# Fitting a helical minibinder to a type VI secretion protein

A phenylalanine stands out from the helical surface of this target, a type VI secretion protein from Burkholderiaceae (possibly just one domain of it). Both helices of a 78-residue minibinder lie against its ring. Every structure and binding outcome here is a computed prediction, and none comes from an experiment.

Target sequence: MANDSTAANIGKAGEIESQSRDLSSLLDDQTRYTSALFAAIEATAATSPKVAVDLAALGQWVAERTSHFAFNGLNSIALASREVH

Starting binder: SIEEKIAELQEIKGRIPKKYDKLIEIMKELKEKFSKKKNGGNTKEEKKLIKKAAKLLKEVKDDLEEFKELLKEVIKEL

Structure prediction before any mutation:
């Protein structure tokens, strides 16, 4: 079997890959939802600026939460990558 | 080298949150502009902001793909 150092690196590589996959899925979804939200904002601003305000506020709230989680996720992955090399 | 790839991961890590900050600023600006609007329609400035947001979203997606590809290279060296 692999030695303890090699086994630990394989375990960390698996965690990094899993975290990267989860983060990628989150950001892909967020990007797709945000694009749809801008399309809705553009469409509703023509007839109901009040609704467009609410959609922009929703977009701000979602982006702020996503940015917080994404930044922590990217930082964790980058630090883990440095530690294994 | 592997050290160069790790440095690139750190660089991309820094770029993505900055682009999200710009996206958040665009959302705030649109919210303000629409809250002052009495009638419908999109101004030239509002359309420009929406286009800028679309560009930022594409850049974030490209940065994430670059991050993922570099990470694959780093993991290969384990």
């Amino acid at each position: 079997m692999a030695n303890d150092s090699t086994a630990a690196n394989i375990g960390k590589a698996g965690e990094i890959e899993s975290q990267s996959r989860d983060l990628s899925s989150l950001l892909d979804d967020q990007t797709r939802y945000t694009s749809a939200l801008f399309a809705a904002i553009e469409a509703t601003a023509a007839t109901s600026p009040k609704v467009a305000v609410d959609l922009a506020a929703l977009g701000q709230w979602v982006a702020e939460r996503t940015s917080h989680f994404a930044f922590n996720g990217l930082n964790s992955i980058a630090l883990a990558s440095r530690e294994v090399h | 080298s592997i050290e160069e790839k790790i440095a690139e991961l750190q660089e991309i890590k820094g770029r993505i949150p900055k682009k999200y900050d710009k996206l958040i600023e665009i959302m705030k600006e649109l919210k303000e502009k629409f809250s002052k609007k009495k009638n419908g329609g999109n101004t030239k400035e509002e359309k420009k902001l929406i286009k800028k947001a679309a560009k930022l979203l594409k850049e974030v997606k490209d940065d994430l793909e670059e991050f993922k590809e570099l990470l694959k290279e780093v993991i290969k060296e384990l």

Each design makes changes to the parent, the best binder so far, and is compared with it.

## The rim of the site

Binder K68 rests against target S24 and hydrogen-bonds to it, so what does K68H do? Predicted affinity decreases, and lysine stays. The design cannot be placed reliably on the target, so it is only a guess that histidine lacks the necessary reach or charge.

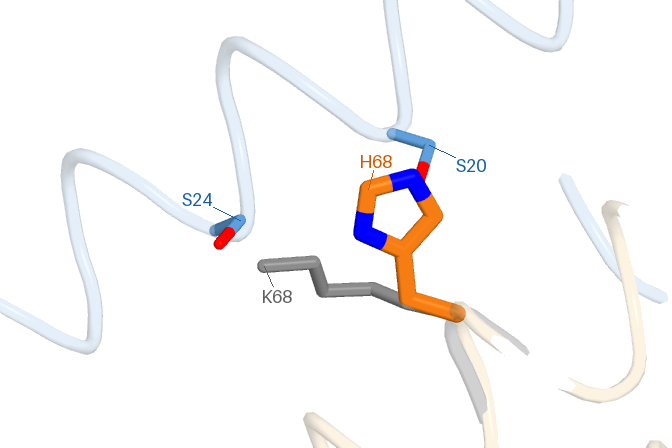
K68H overlaid on the parent's pose, with the old side chain gray, the new one orange, and target S20 and S24 blue. Only one of the repeated predictions is pictured each time, with dashes for its possible hydrogen bonds; a bond that most other predictions lack is treated as absent in the text.

What about I6S with P17W, where binder I6 touches target R82 and H85, and P17 touches target F71? Predicted affinity hardly moves, and neither change is kept. Serine retains only R82, while tryptophan stays on F71. Each change may be neutral, or the two may cancel.

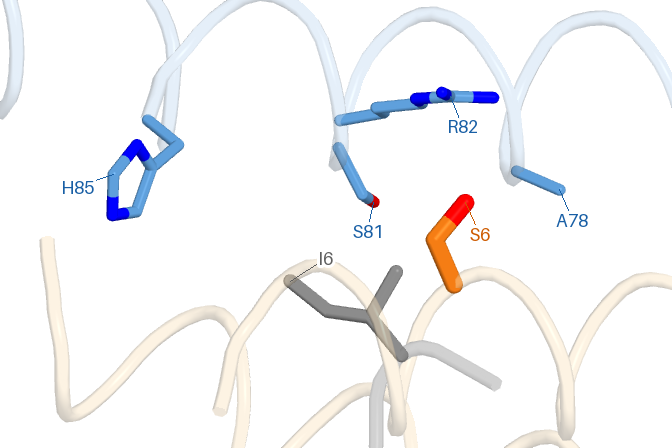
I6S beside target A78, S81, R82 and H85.

Binder K13 lies against target L74 and N75, hydrogen-bonding to the latter. How does K13N fare? It is predicted to bind more tightly and becomes the parent. Asparagine keeps both neighbours without the hydrogen bond, and binder K68 gains a salt bridge to target D28. A short, neutral side chain may fit more easily here.

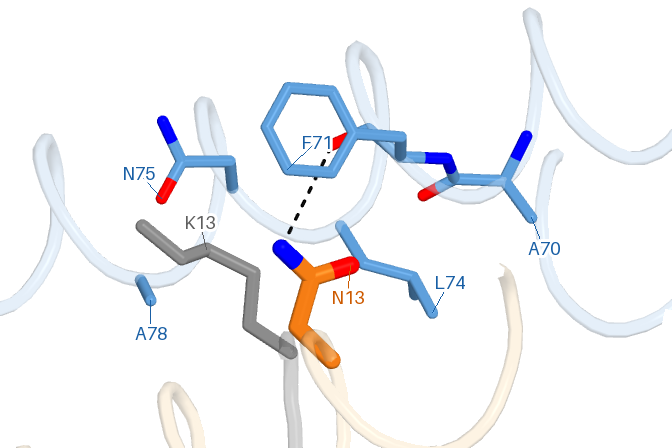
K13N among target F71, L74 and N75.

What follows from G40W with I50N, when binder G40 only grazes target A45, A46 and P49, and I50 leans on target E42? Expected affinity is much the same, so the parent stands. Neither new side chain makes a firm contact. The binder's loop loses hydrogen bonds while its first helix gains some, perhaps an even trade.

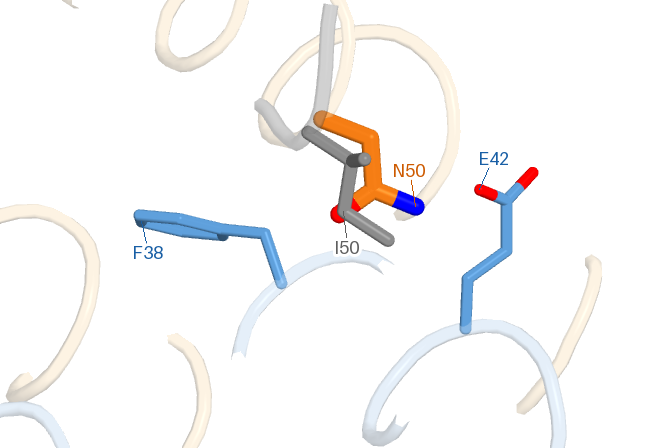
I50N near target F38 and E42.

## In and around the F38 patch

Binder M27 sits among target F38, I41, G59 and Q60, while I6 touches target R82. What does I6E with M27W bring? Predicted binding is about level, and neither is carried forward. Glutamate makes little contact. Tryptophan adds target L37, A56 and a hydrogen bond to the G59 backbone, but binder L23 and I26 come off F38, so its bulk may cost as much as it gains.

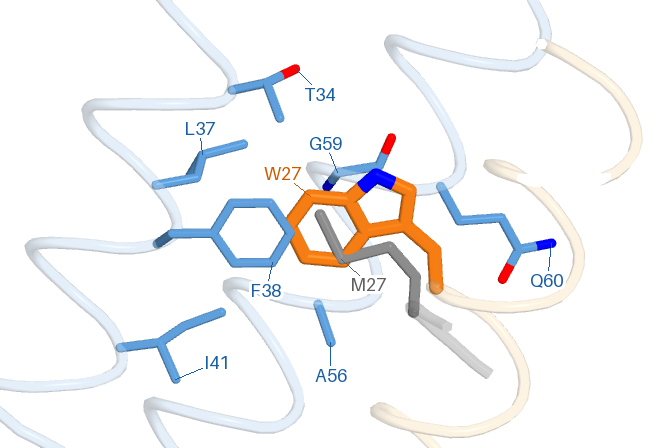
M27W amid target L37, F38, I41, A56, G59 and Q60.

Does I50V matter, given that binder I50 rests on target E42? The change is expected to reduce affinity and is dropped. No dependable pose emerges, leaving the result unexplained.

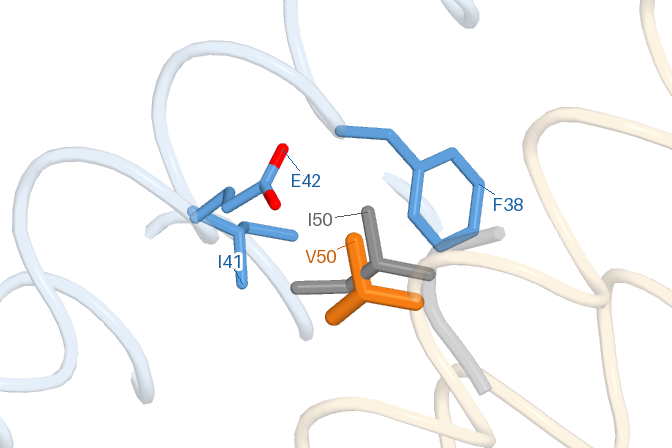
I50V near target F38, I41 and E42.

Binder L23 touches target F38, so what happens with the aromatic ring of L23F? This design is predicted to bind more weakly, and leucine stays. The binder adopts a different pose, with the new ring on target I41 and A56. The original arrangement probably has too little room for it.

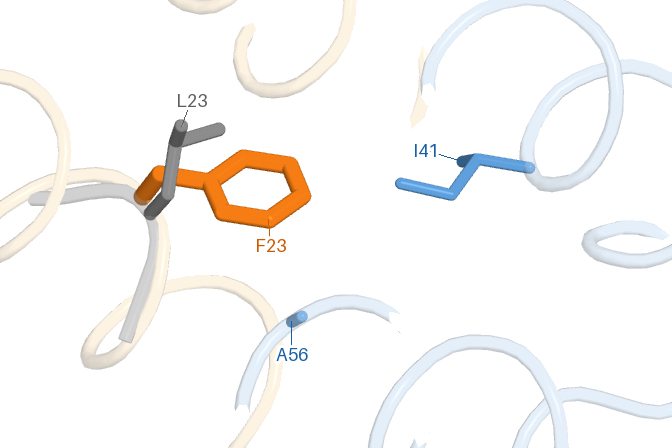
L23F by target I41 and A56, with the parent overlaid on the new pose.

What if M27G removes the binder side chain that meets target F38, I41, G59 and Q60? Predicted affinity decreases, so the parent is retained. The pose shifts, and glycine merely brushes target V53. It likely leaves a hollow in the interface, and glycine also tends to destabilize helices.

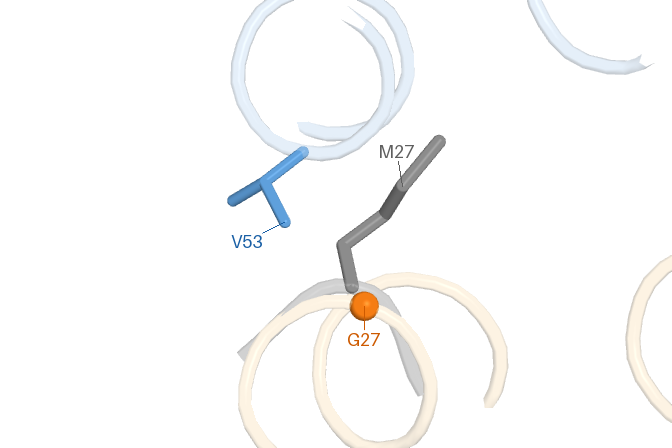
M27G near target V53, with the parent overlaid on the new pose.

Binder I24 lies against target A63 and E64. Which way does I24T move things? Predicted affinity increases, and this design becomes the parent. Threonine stays against E64 and hydrogen-bonds to its backbone, suggesting that a small polar group suits this spot better than hydrocarbon alone.

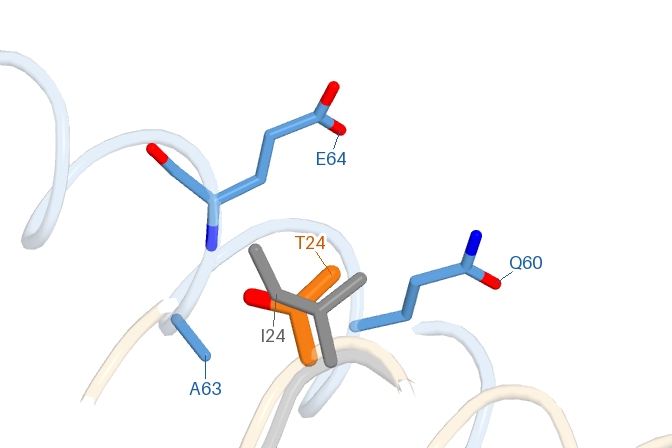
I24T beside target Q60, A63 and E64.

With binder M27 still among target F38, I41, G59 and Q60, how does M27F compare? It is expected to enhance affinity and is carried forward. The ring keeps those partners and adds target T34, L37, A56 and A63. Phenylalanine seems to fill this largely nonpolar pocket more fully than methionine, without pushing binder neighbours off F38 as tryptophan may have done.

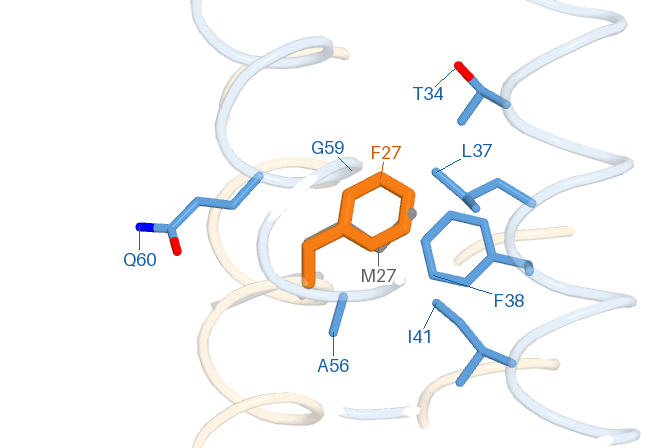
M27F amid target T34, L37, F38, I41, A56, G59 and Q60.

What does I50V do in this parent, where binder I50 still touches target E42? Predicted affinity is essentially unchanged, and isoleucine stays. Valine contacts both F38 and E42 of the target, to no evident benefit. Its different result earlier suggests that a change's effect depends on the rest of the binder.

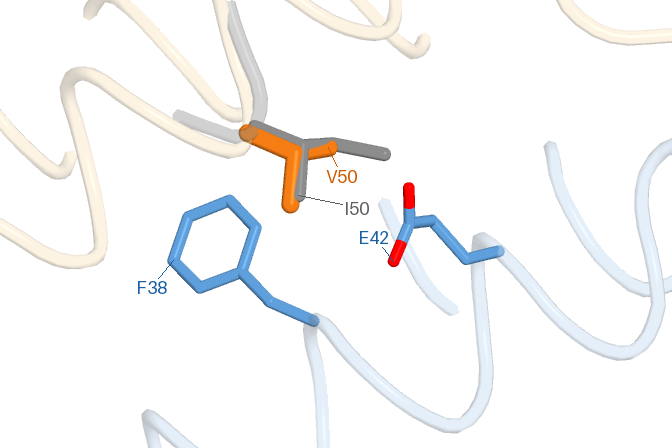
I50V beside target F38 and E42.

Binder L57 spans target T31, T34, S35 and F38, whereas V60 scarcely reaches T31. What comes of L57S with V60Y? Predicted affinity decreases sharply, and both are discarded. Tyrosine settles on T31, but serine keeps only glancing contacts and loses F38. The missing leucine is a plausible cause, though the two changes are not tested separately.

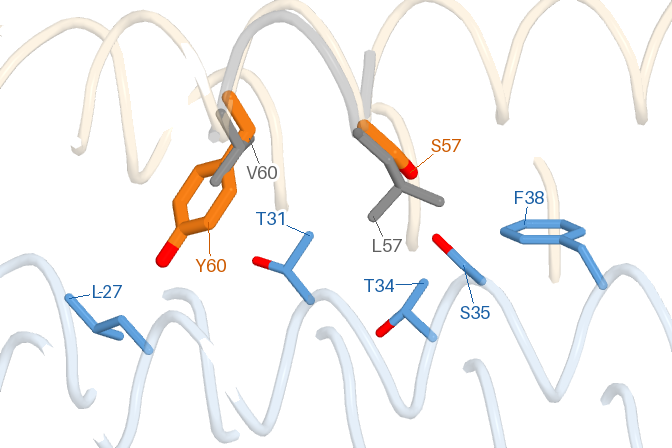
L57S and V60Y facing target T31, T34, S35 and F38.

How does N13Q with F27M turn out, when binder N13 touches target L74 and F27 fills the pocket by target F38? The design is predicted to bind far more weakly and is set aside. In a different pose, glutamine meets target F71 and L74, and methionine lies on target V53, A56 and A57. Losing the ring probably contributes, given the M27F result, but glutamine may share the blame.

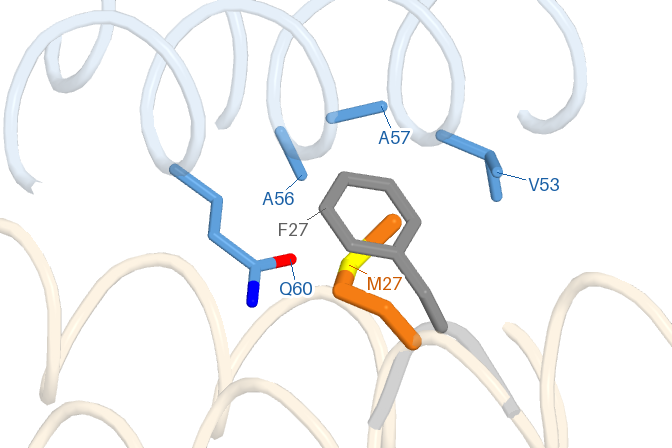
F27M near target V53, A56, A57 and Q60, with the parent overlaid on the new pose.

## Along the binder's helices

Binder I2 touches target H85, and F67 covers target L74 and I77. What is the effect of I2M with F67L? Predicted affinity increases, and both pass into the parent. Methionine keeps H85 and leucine keeps only L74. Elsewhere, binder E3 forms a salt bridge with target R82, L9 meets target A78, and N13 hydrogen-bonds to the backbone of target F71. The helices may seat better, but neither change can be credited alone.

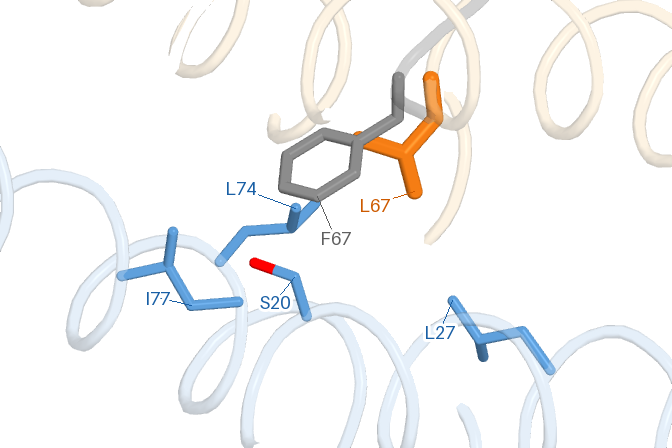
F67L among target S20, L27, L74 and I77.

Where does I12V with L30N lead, given that binder I12 skims target L74 and L30 rests on target F38? The pair is expected to reduce affinity greatly and is not kept. Neither new residue holds a lasting target contact, and the pose shifts. Placing a polar amide where leucine covered F38 is the likelier cause, though valine may contribute.

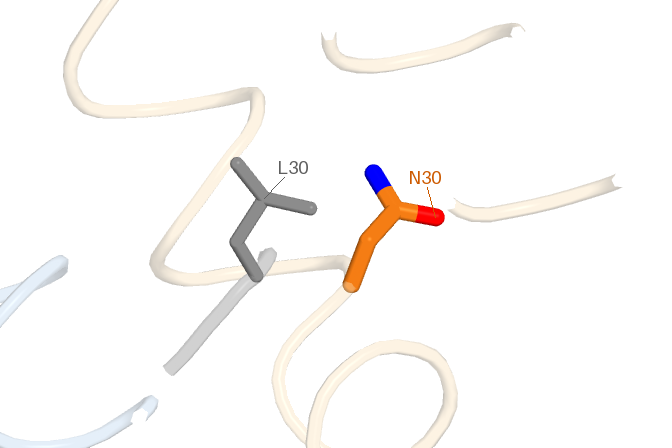
L30N with the parent overlaid on the new pose and no target residue near enough to draw.

Binder L9 sits against target A78, so what does L9A do? Predicted affinity decreases steeply, and leucine stays. Alanine only brushes target L74, while binder N13 loses its packing against target F71 and its hydrogen bond to target N75. Binder Q10 and N13 find other contacts, apparently without compensating. Leucine may brace this stretch of helix.

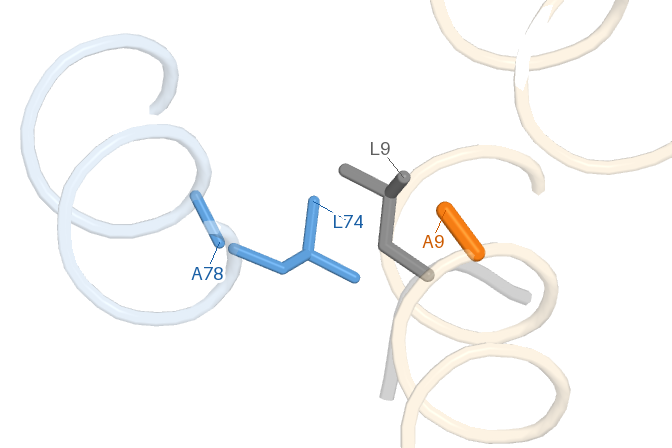
L9A near target L74 and A78.

## The whole interface

The best design carries I2M, K13N, I24T, M27F and F67L. It is predicted to bind far more tightly than the starting binder, and its interface is modelled with confidence.

Final binder: SMEEKIAELQEINGRIPKKYDKLTEIFKELKEKFSKKKNGGNTKEEKKLIKKAAKLLKEVKDDLEELKELLKEVIKEL

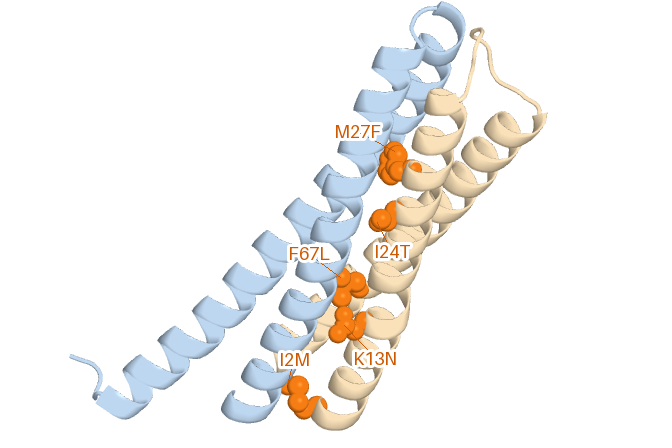
The final complex, with the target pale blue, the binder pale orange, and side chains that differ from the start as orange spheres.

The predictions favor a well-fitted nonpolar cluster around target F38. At binder position 27 they prefer phenylalanine to methionine, and methionine to glycine, while tryptophan shows no gain in the one pair containing it. Around that ring they favor leucine at 23 and probably at 30 and 57, where the evidence comes from paired changes.

Farther out on the binder, they favor leucine at 9 against target A78, asparagine at 13 by target F71 and N75, threonine at 24 by the backbone of target E64, and lysine at 68 near target S24 and D28. Methionine at 2 and leucine at 67 are favored as a pair. Changes at 6, 17, 40 and 50 bring no predicted gain.

The predictions argue against stripping back the side chains at 9 and 27, adding a ring at 23, placing histidine at 68 and, more tentatively, swapping the leucines that cover target F38 for small polar residues.